Antibody variants against a DUF7793 protein

The target is a DUF7793 domain-containing protein from Arthrobacter.

Target sequence: MHTALLRRCTSRTPEGHDVGRFSLRALAGLLHVRWQPDLVIDRTDITLAAAAIQARGGPNLPLLVEVCGLREITRDARDAILAYRHSPRIAILGSDAVDLVLTAFAVRSPIETRFFTDRDEAVGWLLQG

Starting antibody Fv, numbered sequentially along each chain: VH: QVQLVQSGAEVKKPGASVKVSCKASGYKFTVLVINWMRQAPGQGLEWMGWIIFGSGRAKYADKFQGRVTFTLDTSISTAYMELSRLRSDDTAVYYCARLLDGRRKGAYWGQGTLVTVSS VL: DVVMTQSPLSLPVTLGQPASISCRSSQSLQYLGQAPALHWYLQKPGQSPQLLIYKASNRASGVPDRFSGSGSGTDFTLKISRVEAEDVGVYYCMQREHSPYTFGQGTKLEIK

All structures and outcomes here are computed predictions, and none has been tested in the lab.

Round 1. The first mutations are VH V31->W + VL E97->Q. In the starting design, the valine in CDR-H1 rests against target A28, G29 and L127, and the glutamate in CDR-L3 forms a salt bridge with target R114. Once the pair is introduced, the antibody is predicted to become a weaker binder. It cannot be placed reliably on the target, so there are no new contacts to read. Tryptophan may be too bulky and glutamine gives up a charge, but their effects cannot be separated.

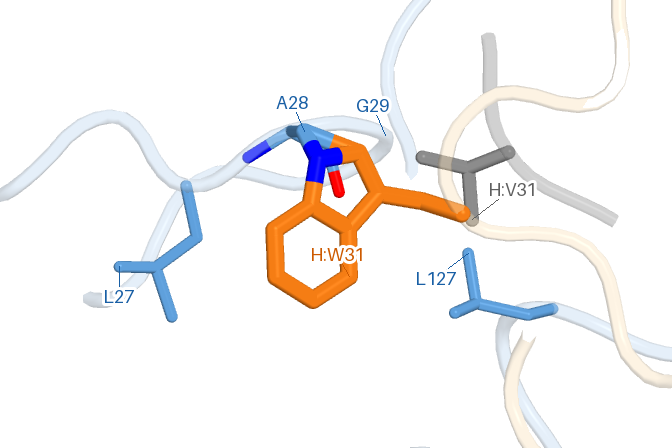
VH V31->W beside target L27, A28, G29 and L127, with the old side chain in gray, the new one in orange and target residues in blue. The close-ups each come from a single predicted structure, whose polar contacts are dashed; only those that persist from model to model count as bonds in the text.

Round 2. VL Y101->T replaces a CDR-L3 tyrosine that lies against target Q128 and hydrogen bonds to it. Upon this mutation, the complex is expected to form less readily than with the starting design, which remains the incumbent, or best so far. The variant's binding geometry is uncertain. Threonine keeps a hydroxyl group but is probably too short to bring it to the target helix.

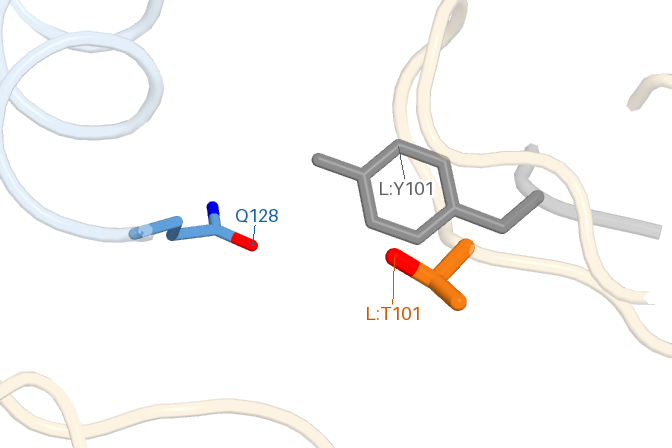
VL Y101->T with target Q128.

Round 3. VH R57->K + VL E97->N alters two salt bridges, one from CDR-H2 to target D120 and one from CDR-L3 to target R114. With these mutations, the binder is predicted to grip the target worse. No dependable structure of the complex emerges. Lysine keeps its position positive while asparagine is neutral, so losing the charge at VL 97 is a suspect shared with round 1, though neither round isolates it.

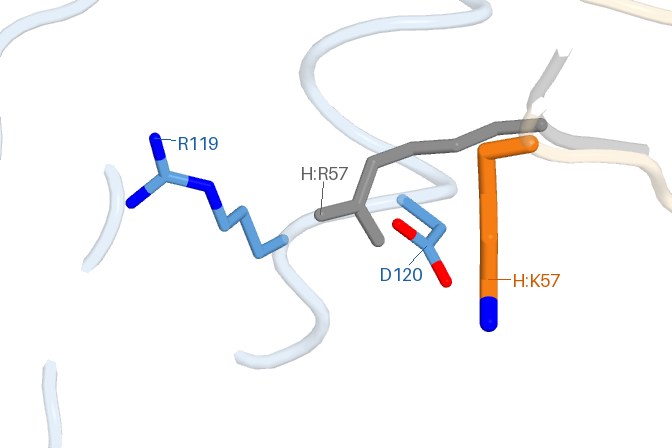
VH R57->K near target R119 and D120.

Round 4. VL K55->E reverses the charge of a CDR-L2 lysine that pairs with target E112 and also sits near the positive target R89. The note on this mutation is that predicted binding goes down sharply. The new contacts cannot be established, but a glutamate here would presumably turn attraction to target E112 into repulsion, outweighing any benefit from the nearby arginine.

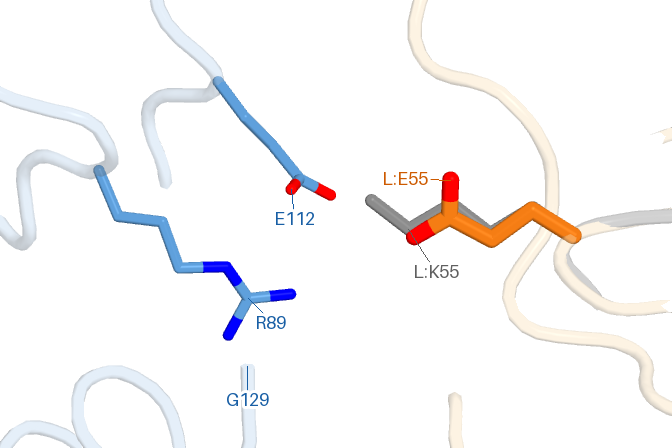
VL K55->E laid onto the earlier design's pose, with target R89, E112 and G129.

Round 5. VH G102->E adds an acidic side chain in CDR-H3, where glycine only grazes target G129. Benchmarked against the incumbent, the variant ranks higher for predicted binding, and the mutation is carried forward. The glutamate forms a salt bridge with target R89 and settles against target G129, with a hydrogen bond between their backbones. Elsewhere, VL Q34 gains contacts with target E112 and R114, while VH V31 leaves target A28 and VL Y31 leaves target F115. The new charge pair seems to be worth more than the cost of approaching the negative target E112.

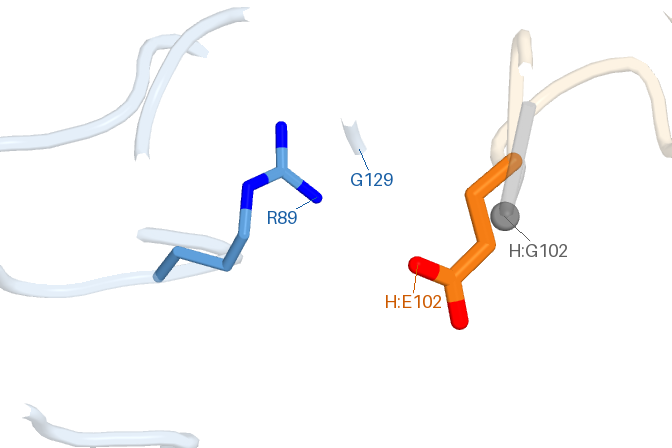
VH G102->E with target R89 and G129.

Round 6. VL A37->Y replaces a CDR-L1 alanine that has no lasting contact with the target. Once it is introduced, the antibody becomes a tighter binder in the predictions, and this variant is the new incumbent. The tyrosine hydrogen bonds to target E112 and W125 and lies against both, as well as target R114, although VH W50 loses a contact with target D120. A large ring with a polar tip appears to span a gap that alanine leaves open.

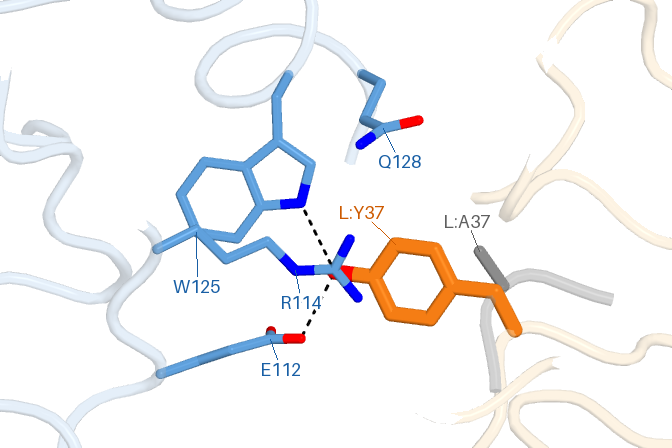
VL A37->Y among target E112, R114, W125 and Q128.

Round 7. VH G54->Y places a ring in CDR-H2, at a glycine that does not consistently touch the target. Upon this mutation, the complex is expected to form about as readily as before, and the incumbent stays. The tyrosine finds no regular partner either, which probably explains why it changes so little.

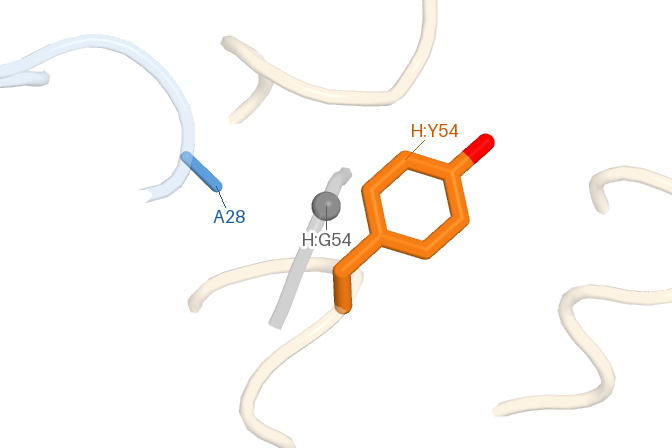
VH G54->Y shown with target A28.

Round 8. VH R98->L swaps out a CDR-H3 arginine that hydrogen bonds to the backbone of target L127. With leucine there, the binder is predicted to grip the target worse. The new residue makes no persistent contact. Arginine is long and can donate hydrogen bonds to carbonyls exposed at the end of a helix, a job that the shorter, nonpolar leucine cannot do, and this is the likely cost.

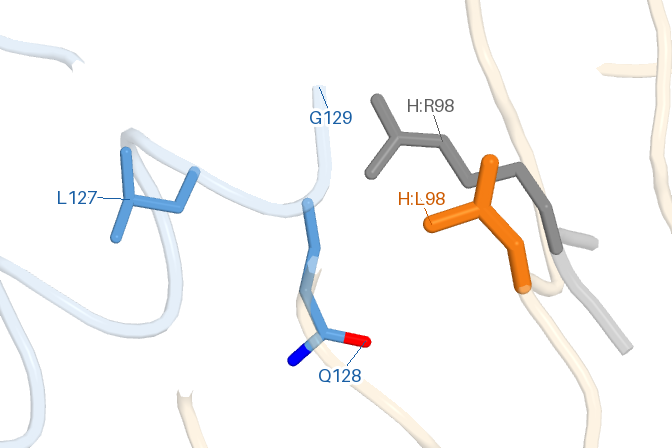
VH R98->L beside target L127, Q128 and G129.

Round 9. VH G54->Y + VL A35->P combines the CDR-H2 tyrosine with a proline in CDR-L1. Neither old residue is in steady contact with the target. For this pair, computed binding goes up, and both mutations join the incumbent. The tyrosine now rests on target A28 and the proline on target E112, while VH E102 loses its backbone hydrogen bond to target G129. Proline may also stiffen its loop in a useful shape. The tyrosine alone is neutral in round 7, so the gain could come from the proline or from the two together.

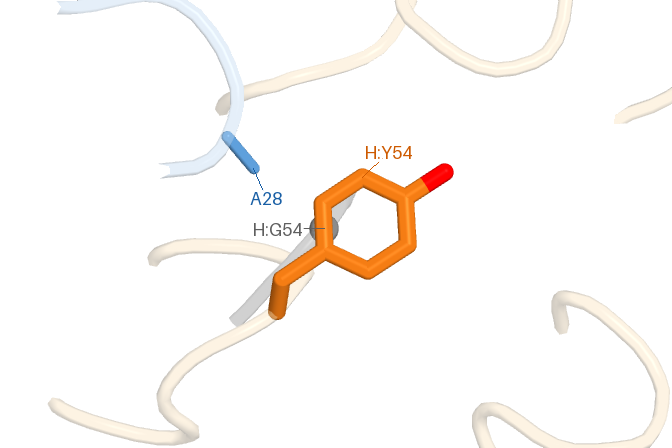
VH G54->Y, one of the two mutations, with target A28.

Round 10. VH V33->A + VL L32->I changes two hydrophobic contacts, a CDR-H1 valine against target L127 and Q128 and a CDR-L1 leucine against target V107. Benchmarked against the incumbent, the variant ranks about equally for predicted binding and is not kept. Alanine holds on to target L127 only, isoleucine just brushes target V107, and VL Y101 loses its hydrogen bond to target Q128. The contacts do not explain why these losses cost so little.

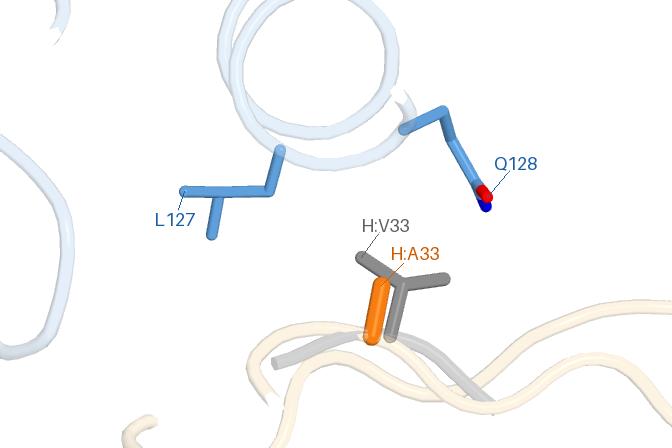
VH V33->A next to target L127 and Q128.

Round 11. VH R57->A trims the CDR-H2 arginine that leans on target D120 and forms a salt bridge with it. Once alanine is introduced, the antibody is predicted to be neither a tighter nor a weaker binder, so the incumbent keeps its arginine. Alanine still touches target D120, without the charge pair. This bridge may contribute little, as is common where water competes for both partners.

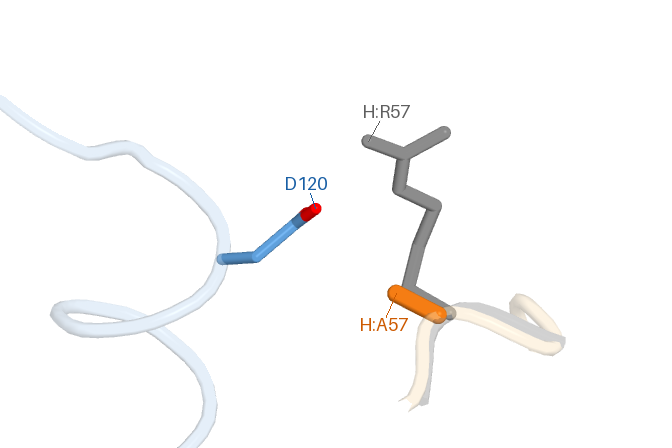
VH R57->A with target D120.

Round 12. VH R57->H + VL Y37->L changes that same partner of target D120, along with the tyrosine that contacts target E112, R114 and W125. Upon these mutations, the complex is expected to form less readily. Histidine touches target D120 without a salt bridge, and leucine reaches only target R114. VL P35 also slips off target E112, while VL Y31 regains a hydrogen bond to the backbone of target F115. Since VH 57 tolerates alanine, the leucine is the likelier cause, though this pair cannot settle it.

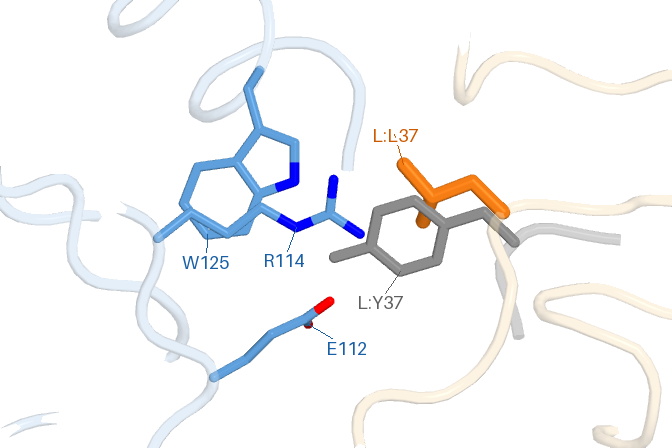
VL Y37->L, one of the two mutations, with target E112, R114 and W125.

Round 13. VL Y37->L now comes alone, replacing the ring that hydrogen bonds to target E112 and W125. With this single mutation, the binder's modelled grip on the target is worse. Leucine again contacts only target R114, and VL Y31 again bonds to the backbone of target F115. Leucine is therefore enough to cause a decline, which suggests that hydrophobic bulk cannot stand in for tyrosine's reach and hydroxyl group.

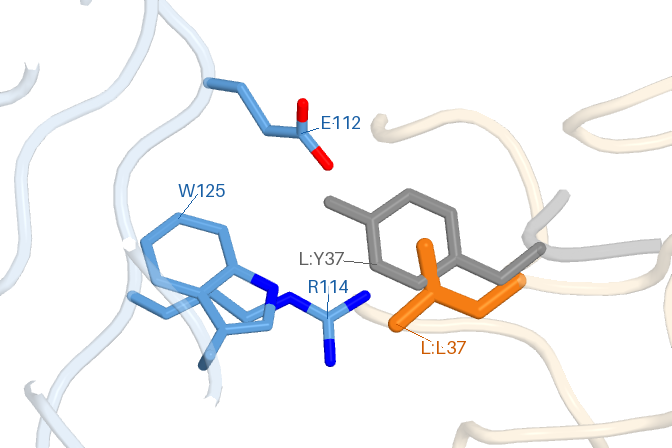
VL Y37->L on its own, beside target E112, R114 and W125.

Round 14. VL Y37->N puts a small polar side chain in place of the tyrosine that spans target E112, R114 and W125. The note here is that predicted binding goes down by a large margin. Asparagine makes no stable contact. Nearby, VL P35 loses target E112, VH E102 replaces VH R98 in bonding to the backbone of target G129, and VL R96 trades its packing on target Q128 for a backbone hydrogen bond. Polarity seems of little use at VL 37 without the length to reach the target.

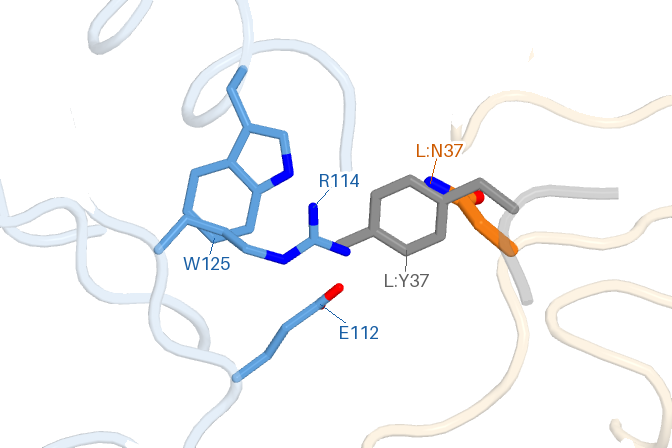
VL Y37->N with target E112, R114 and W125.

Round 15. VH I52->V removes one carbon from a CDR-H2 isoleucine that sits against target V123. Benchmarked against the incumbent, the variant ranks about level for computed binding and is set aside. Valine contacts target L127 instead, one helical turn along, and VH R57 comes close to the similarly charged target R119. One hydrophobic contact apparently substitutes for the other.

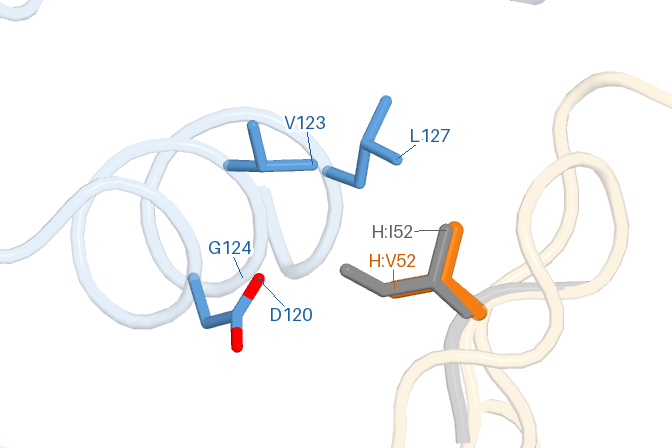
VH I52->V near target D120, V123, G124 and L127.

Round 16. VL Y31->W enlarges a CDR-L1 aromatic residue that lies against target R114. Once it is introduced, the antibody is predicted to become a much weaker binder. Yet tryptophan touches target V107 and F115 as well as R114, and VH E102 recovers its backbone hydrogen bond with target G129. These contacts do not account for the drop. The larger ring may strain the loop, but that is conjecture.

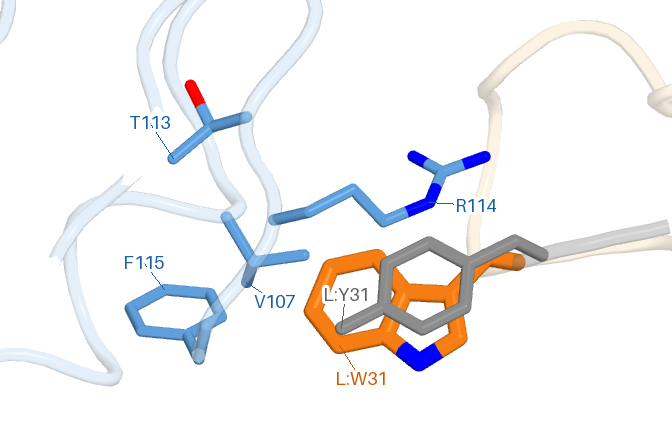
VL Y31->W among target V107, T113, R114 and F115.

Round 17. VH R57->A + VL R96->Y replaces two arginines, one paired with target D120 and the other, in CDR-L3, resting on target Q128. Upon these mutations, the complex is expected to form less readily. Alanine still touches target D120, but the tyrosine has no consistent contact. VH E102 regains its backbone bond to target G129, and VL K55 ends up near the positive target R89. The alanine alone is neutral on this incumbent, so the loss probably traces to VL 96, where a rigid ring may fail to follow arginine's flexible path.

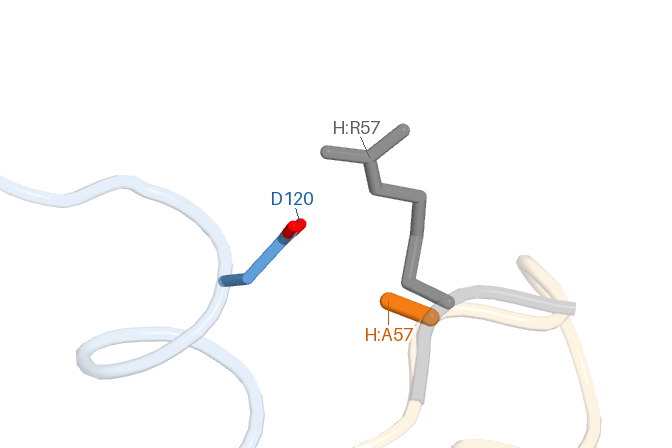
VH R57->A, one of the two mutations, beside target D120.

The best design overall is the incumbent from round 9, carrying VH G54->Y + VH G102->E + VL A35->P + VL A37->Y. It ranks far above the start for predicted binding, and its interface is modelled with moderate confidence.

Final sequence: VH: QVQLVQSGAEVKKPGASVKVSCKASGYKFTVLVINWMRQAPGQGLEWMGWIIFYSGRAKYADKFQGRVTFTLDTSISTAYMELSRLRSDDTAVYYCARLLDERRKGAYWGQGTLVTVSS VL: DVVMTQSPLSLPVTLGQPASISCRSSQSLQYLGQPPYLHWYLQKPGQSPQLLIYKASNRASGVPDRFSGSGSGTDFTLKISRVEAEDVGVYYCMQREHSPYTFGQGTKLEIK

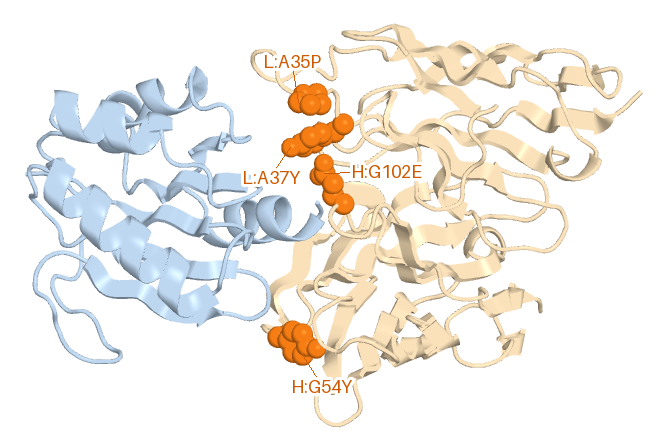
The whole final complex, with the target in pale blue, the binder in pale orange and side chains that differ from the start as orange spheres.

The predictions favor a binder that engages both the target's last helix, from D120 to Q128, and its neighboring stretch from E112 to F115. Along that stretch, they prefer tyrosine at VL 37, where it reaches target E112, R114 and W125 as alanine, leucine and asparagine do not. They also prefer tyrosine to tryptophan at VL 31. Proline at VL 35 and tyrosine at VH 54 are favored as a pair.

The preferred charges complement the target: lysine at VL 55 facing target E112, glutamate at VH 102 facing target R89 and, less certainly, glutamate at VL 97 facing target R114. At the end of the helix, the predictions favor long side chains with polar tips, namely arginine at VH 98, tyrosine at VL 101 and probably arginine at VL 96.

There is more freedom at VH 57 and VH 52, which accept alanine and valine respectively, and VH V33->A + VL L32->I is tolerated too. The changes to avoid most, judging by predicted binding, are a negative charge at VL 55, a short polar side chain at VL 37 and tryptophan at VL 31.